The target was the bacterial molybdopterin-guanine dinucleotide biosynthesis protein B (MobB) domain-containing protein.

Target sequence: MEKLTNLLIVAGAGRNVGKTEFACRLIARISRQMEIYGLKVSAVHPDEAIYHGDHSTQLFTTNLYEESRSDLDKDTSRMLRAGAKKVYYLQGDDEQICTGFEEFQRRIPLSAPVVCESSSLWKYVRPGLLVLVKTATGETKPRSLEIAEHASLIVESDGLSGFSQLKSIAYSDVHGWLYGSGQPVHD

Starting minibinder: MTKEFKLSTAEELLELAEELKKIAKELPPEKREIYLRILKEMVGYARKGDEDSIELAKAFVGHLAKEFFKISPDGKNGKLYIFTESGTLIVDM

A model of the two together, with the target as the first chain:
């Protein structure tokens, strides 16, 4: 599977661990330099729906939606406020995620930087960077342990000073997402 | 009356926020609450003061101008010009 160097996936160890905060801060910084795109991918699994009486959407055909509201208190609206050129939402089972992601790729410029919030997309594509966000106090879900084995970096949210690793993430037209190179040299 | 903001510090962002709060009444009533809520969110990031929060607050300024006043930065100099009833706000994005 070819590496999508323009794709950065932000995954979380649980709900409200800071995935969207991380994504929005990265979007804001990169958007000053170039157009950046946002994506949120939510998997719908039959076992989750049965076990918890899940409020999630029923399974439909592949659903890729462009977020049109930047004024709401939801993740995709927050990404638009942060400066993303366009933000999309994709929900579905395994097949719908694969098909919808291919459609998403057709709707954006060929090598445009993408920040995706998802704990499931990493299984279907090979991103340029996979970021796992966790909290010090959060419960560890089995899925987050699996993601951690594949993560390019693991970020711990402290709730106070932001994310120290953000300054070490950069985007290059030639190489895509980069980590560990330090601050871009500019001026 | 012209006021210029470079947005290089949290203080300048907070000063701009006060001006943006004053012009909320120029919006239709149904948009004012939403505008002020997003502005409060922007102030929250400015008060955190770290570089990433300041950049996010700056992005919110651009968003508020575009969404509520249909204004984008000038293509030549990158400055945002907000024409209000009491004067012009010039923001160096």
């Amino acid at each position: 599977m070819e590496k999508l160097t323009n794709l950065l996936i932000v995954a979380g160890a649980g709900r409200n661990v800071g995935k969207t905060e991380f994504a929005c801060r990265l979007i804001a910084r990169i958007s000053r330099q170039m157009e950046i795109y946002g994506l949120k991918v939510s998997a719908v699994h039959p076992d989750e729906a049965i076990y918890h009486g899940d409020h999630s959407t029923q399974l439909f055909t592949t659903n890729l939606y462009e977020e049109s509201r930047s004024d709401l208190d939801k993740d995709t609206s927050r990404m638009l406020r942060a400066g993303a050129k366009k933000v999309y939402y994709l929900q579905g089972d395994d097949e719908q995620i694969c098909t919808g992601f291919e459609e998403f790729q057709r709707r954006i410029p060929l090598s445009a930087p993408v920040v995706c919030e998802s704990s499931s997309l990493w299984k279907y594509v090979r991103p340029g960077l996979l970021v796992l966000v966790k909290t010090a106090t959060g419960e560890t879900k089995p899925r987050s342990l699996e993601i951690a084995e594949h993560a390019s970096l693991i970020v711990e949210s402290d709730g106070l000073s932001g994310f120290s690793q953000l300054k070490s993430i950069a985007y290059s037209d030639v190489h895509g997402w980069l980590y560990g190179s330090g601050q871009p040299v500019h001026d | 009356m012209t006021k210029e903001f470079k947005l290089s510090t949290a203080e300048e962002l907070l000063e701009l926020a006060e001006e943006l709060k004053k012009i909320a009444k120029e919006l239709p009533p149904e948009k004012r609450e939403i505008y002020l809520r997003i502005l409060k969110e922007m102030v929250g990031y400015a008060r955190k003061g770290d570089e990433d929060s300041i950049e996010l607050a700056k992005a919110f300024v651009g968003h508020l101008a575009k969404e509520f006043f249909k204004i984008s930065p000038d293509g030549k100099n990158g400055k945002l010009y907000i024409f209000t009833e009491s004067g012009t706000l010039i923001v160096d994005m």

All structures and changes in binding were computed predictions, unchecked by experiment.

The first variant changed binder phenylalanine 60 to methionine and histidine 63 to aspartate, both in helix 3. Both original residues rested against target Arg81, and His63 also hydrogen-bonded to target Ser70. Predicted binding was much stronger, and this variant became the baseline. The replacements kept those contacts, while binder Tyr45 gained a hydrogen bond to target Arg78 and binder Asp52 a salt bridge to target Arg29. A flexible methionine and a negative charge may have fitted better around Arg81, but neither could be credited separately.

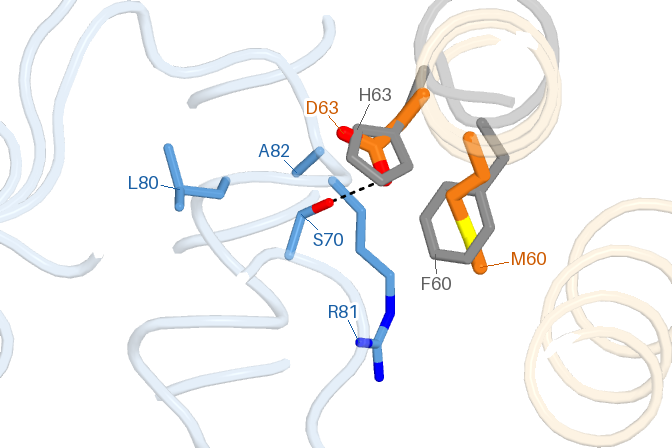
Phenylalanine 60 to methionine and histidine 63 to aspartate, with old side chains gray, new ones orange, and target Ser70, Leu80, Arg81 and Ala82 blue. Dashes in these pictures mark polar contacts in a single prediction; the text goes by what most predictions agree on, which may be fewer bonds.

In binder helix 2, arginine 37 to lysine replaced a residue that hydrogen-bonded to the backbone of target Asp71. The mutation made predicted binding much weaker. Lysine formed a salt bridge with target Asp73 instead, suggesting that arginine's reach and backbone bond mattered more than positive charge alone.

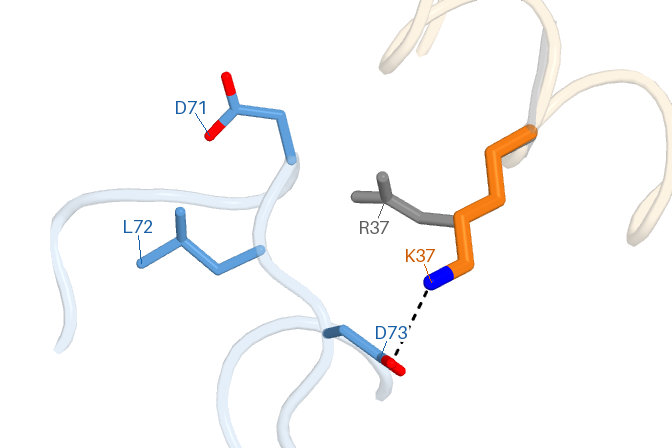
Arginine 37 to lysine, beside target Asp71, Leu72 and Asp73.

Leucine 56 to lysine altered a helix 3 residue nestled against target Cys24, Ala28 and Ala82. Binding was predicted to be far weaker, and the binder could not be placed reliably. These small, nonpolar neighbors probably offered nothing to offset the cost of burying a charge.

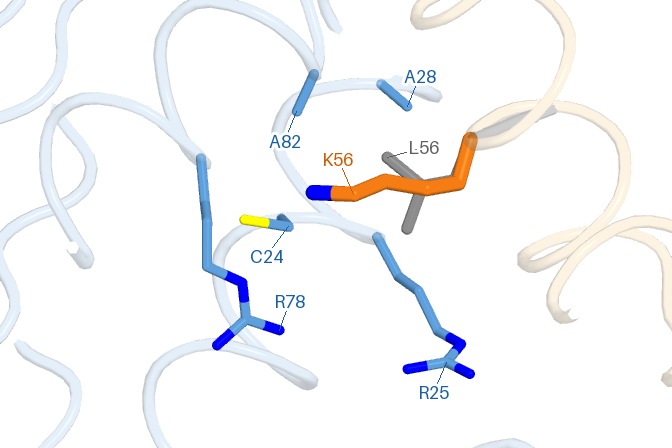
Leucine 56 to lysine, overlaid on the baseline pose near target Cys24, Ala28 and Ala82.

The next variant paired leucine 56 to phenylalanine, at that same patch, with proline 28 to serine, at a binder loop position lacking any consistent target contact. Predicted binding was much weaker, with no dependable pose. The aromatic ring may have been too bulky, although losing proline could also have loosened the loop.

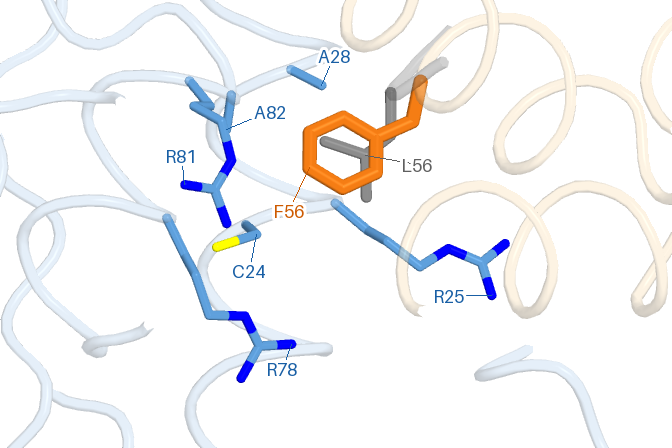
Leucine 56 to phenylalanine, among target Cys24, Arg25, Ala28 and Ala82.

Lysine 48 to isoleucine removed a helix 2 positive charge that lay close to another, target Arg25. The result was much weaker predicted binding and an uncertain placement. Relieving repulsion would ordinarily help, so the contacts did not explain this result.

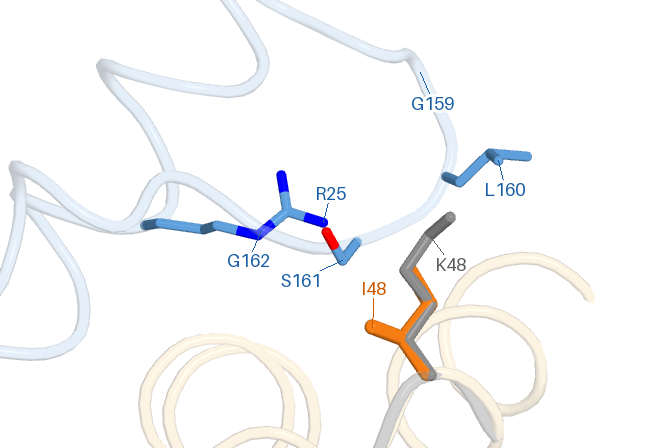
Lysine 48 to isoleucine, overlaid on the baseline pose near target Arg25 and Gly159 through Gly162.

Also in helix 2, tyrosine 45 to glutamate replaced a side chain that lay against target Glu21 and Arg25 and hydrogen-bonded to Glu21 and Arg78. Predicted binding became far weaker, and no clear pose emerged. Glutamate lacked the ring's broad surface and may have been repelled by Glu21 despite the neighboring arginines.

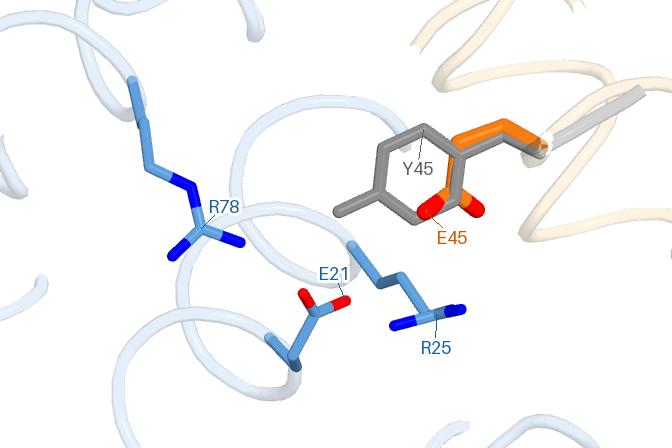
Tyrosine 45 to glutamate, overlaid on the baseline pose with target Glu21, Arg25 and Arg78.

Serine 53 to tryptophan and methionine 60 to aspartate were made together in helix 3. The serine had hydrogen-bonded to target Arg25, and the methionine had leaned on target Arg81. The pair gave much weaker predicted binding and left the interface unresolved. Tryptophan may have crowded a small polar site, or the short aspartate may have lost methionine's packing.

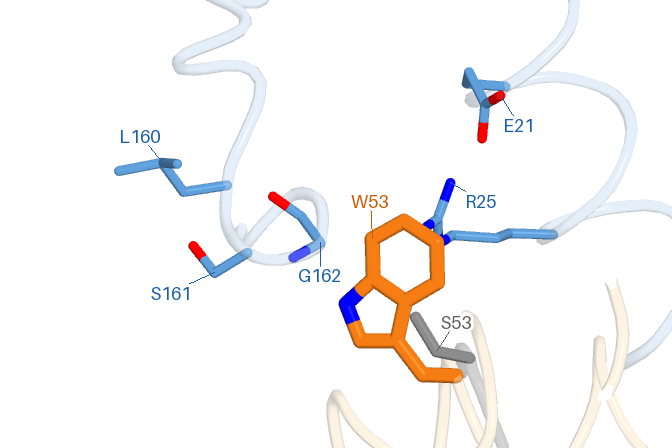
Serine 53 to tryptophan, overlaid on the baseline pose near target Glu21, Arg25 and Ser161.

Another variant combined aspartate 50 to arginine, in a binder loop, with glutamate 67 to glutamine, in helix 3. The aspartate had only grazed target Arg25 and Gly162, and the glutamate target Ser70. Predicted binding was far weaker, without a trustworthy pose. Placing a positive charge near Arg25 was a plausible cause, though it was not tested alone.

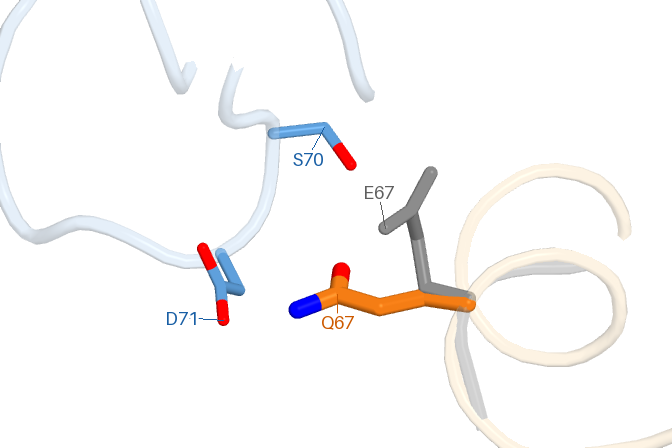
Glutamate 67 to glutamine, overlaid on the baseline pose beside target Ser70 and Asp71.

Isoleucine 38 to leucine, in helix 2, came with glycine 62 to methionine, in helix 3. The isoleucine had packed against target Asp71 and Arg81, whereas the glycine had no regular target partner. Much weaker binding was predicted, and the binder's position was uncertain. Either leucine's different branching or methionine's added bulk could have disturbed how the helices met the target.

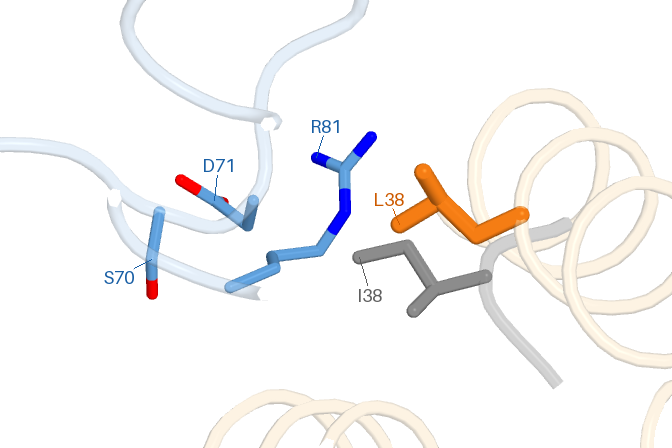
Isoleucine 38 to leucine, with target Ser70, Asp71 and Arg81.

Aspartate 52 to glutamate lengthened a helix 3 side chain that touched target Arg25 and Leu166 and formed a salt bridge with target Arg29. Predicted binding was much weaker, and no reliable arrangement was found. Since the charge was unchanged, the site probably had little room for an extra methylene group.

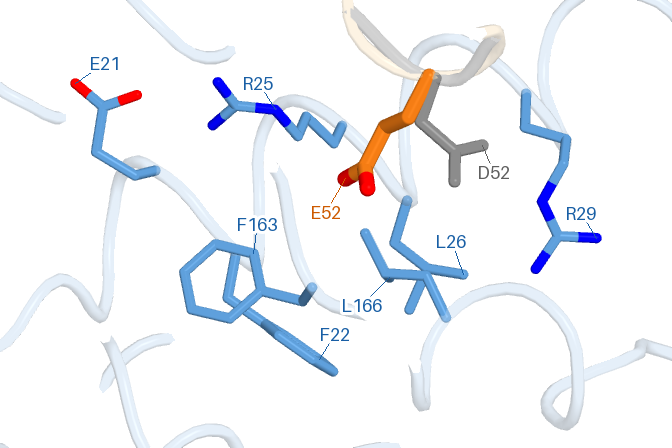
Aspartate 52 to glutamate, overlaid on the baseline pose near target Arg25, Arg29 and Leu166.

Lysine 58 to tyrosine took a helix 3 positive charge away from target Arg32. Predicted binding stayed about the same, and the baseline was retained. The tyrosine lay against Arg32 and binder Leu56 gained contact with target Arg25, but the backbone of binder Met93 lost its hydrogen bond to Arg32. These changes may have canceled out.

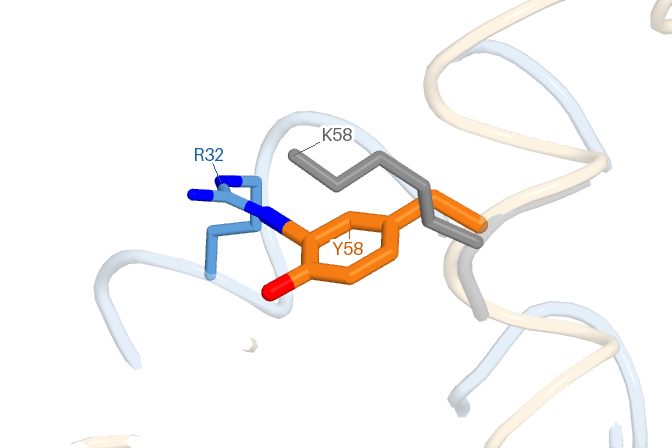
Lysine 58 to tyrosine, beside target Arg32.

Farther along helix 3, phenylalanine 68 to arginine changed a residue that only brushed target Asp71. This left predicted binding far weaker. Arginine made similarly slight contact, while binder Ile38 lost its packing against target Arg81. The phenylalanine may therefore have supported the interface indirectly, by holding the binder's helices in place.

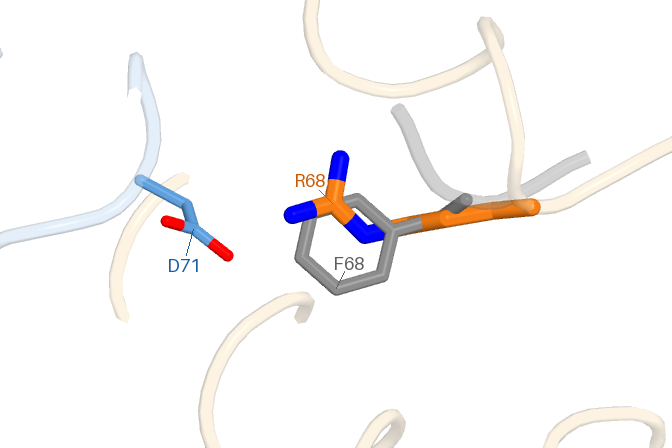
Phenylalanine 68 to arginine, near target Asp71.

Glutamate 67 to lysine reversed the charge of the adjacent binder residue, which had lightly touched target Ser70. Predicted binding was stronger, and the mutation joined the baseline. Lysine packed against target Asp71 and formed a salt bridge with it, and binder Leu56 gained contact with target Arg25. These gains apparently outweighed the lysine's proximity to positively charged target Arg69.

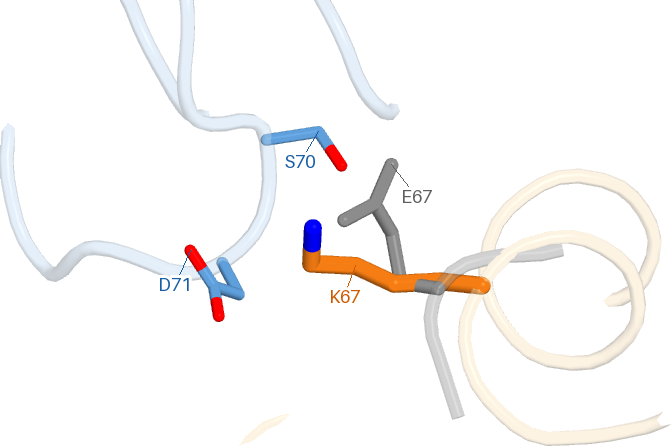
Glutamate 67 to lysine, with target Ser70 and Asp71.

Glutamate 41 to leucine, in helix 2, was paired with methionine 93 to leucine at the binder's C terminus. The glutamate had formed a salt bridge with target Arg81, and the methionine's backbone a hydrogen bond with target Arg32. Binding was predicted to be much weaker, with no well-defined pose. Because leucine could still offer a backbone bond, losing the salt bridge seemed the likelier cause, though this remained unproven.

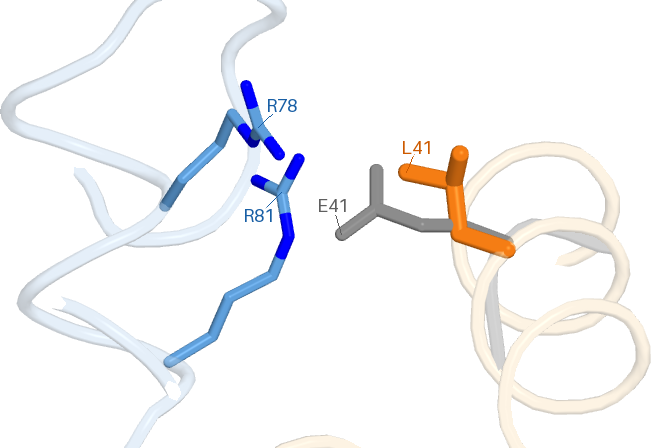
Glutamate 41 to leucine, overlaid on the baseline pose near target Arg78 and Arg81.

Aspartate 63 to histidine restored a starting residue in helix 3, alongside serine 72 to lysine in a binder loop. The aspartate had contacted target Ser70 and Arg81, while the serine had no lasting target contact. Predicted binding was essentially unchanged, so the baseline stood. Histidine kept both contacts, and the new lysine found no steady partner. Binder Ala59 gained packing with target Ala28, binder Tyr45 lost packing with target Glu21, and binder Arg37 and Lys67 no longer sat near target Arg81 and Arg69, respectively. This hinted that Met60 mattered more in the first variant, although the other sequence differences prevented a clean comparison.

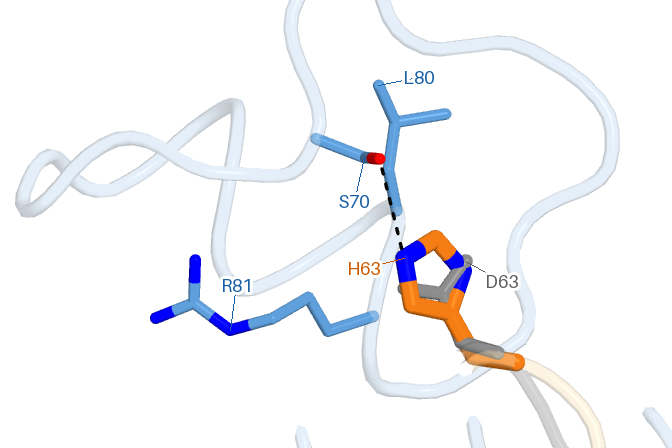
Aspartate 63 to histidine, with target Ser70, Leu80 and Arg81.

Lysine 58 to arginine exchanged one positive side chain for another in helix 3, next to target Arg32. There was no appreciable change in predicted binding, and the mutation was not kept. The like charges remained close. Together with the tyrosine variant, this suggested a fairly tolerant position.

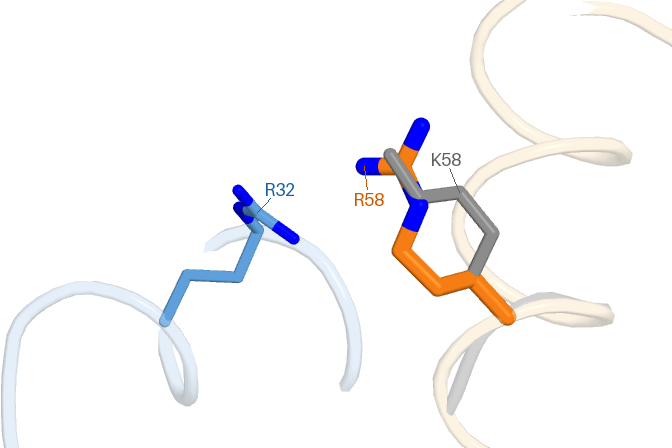
Lysine 58 to arginine, beside target Arg32.

The best design overall carried phenylalanine 60 to methionine, histidine 63 to aspartate and glutamate 67 to lysine. Its predicted binding was much stronger than that of the start, and its interface was modelled with confidence.

Final sequence: MTKEFKLSTAEELLELAEELKKIAKELPPEKREIYLRILKEMVGYARKGDEDSIELAKAMVGDLAKKFFKISPDGKNGKLYIFTESGTLIVDM

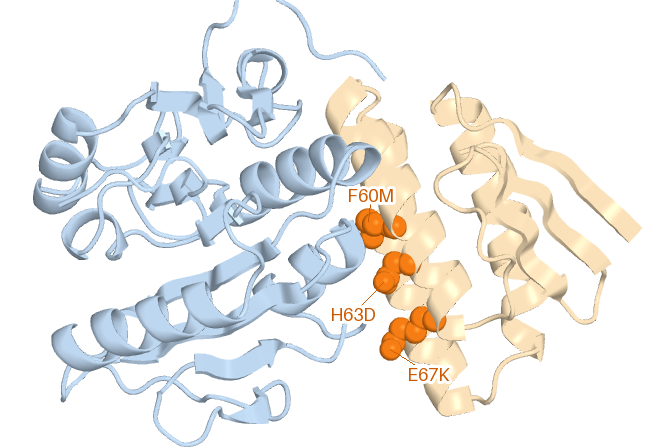
The final complex, with the target pale blue, the binder pale orange and side chains that differ from the start as orange spheres.

The predictions favored a binder that met this arginine-rich surface with acidic residues and closely fitted packing from helices 2 and 3. Binder Glu41, Asp52 and Glu55 paired with target Arg81, Arg29 and Arg32, respectively, with the shorter acid preferred at 52 and position 55 untested. Near target Asp71 the preference turned positive, for arginine at binder position 37 and lysine at 67.

For packing, the favored binder had leucine at 56 against the small nonpolar patch, tyrosine at 45 for its ring and hydrogen bonds, and methionine at 60 against target Arg81. It also kept Ile38 and the small, polar Ser53, though these, like Glu41 and Met60, were changed only in pairs. Positions 58 and 63 appeared to allow some choice.

The predictions argued against a charge at binder position 56, an acid at 45, and probably extra bulk at 53 or 56. They also favored keeping binder Lys48 and Phe68, although their target contacts alone made them look dispensable.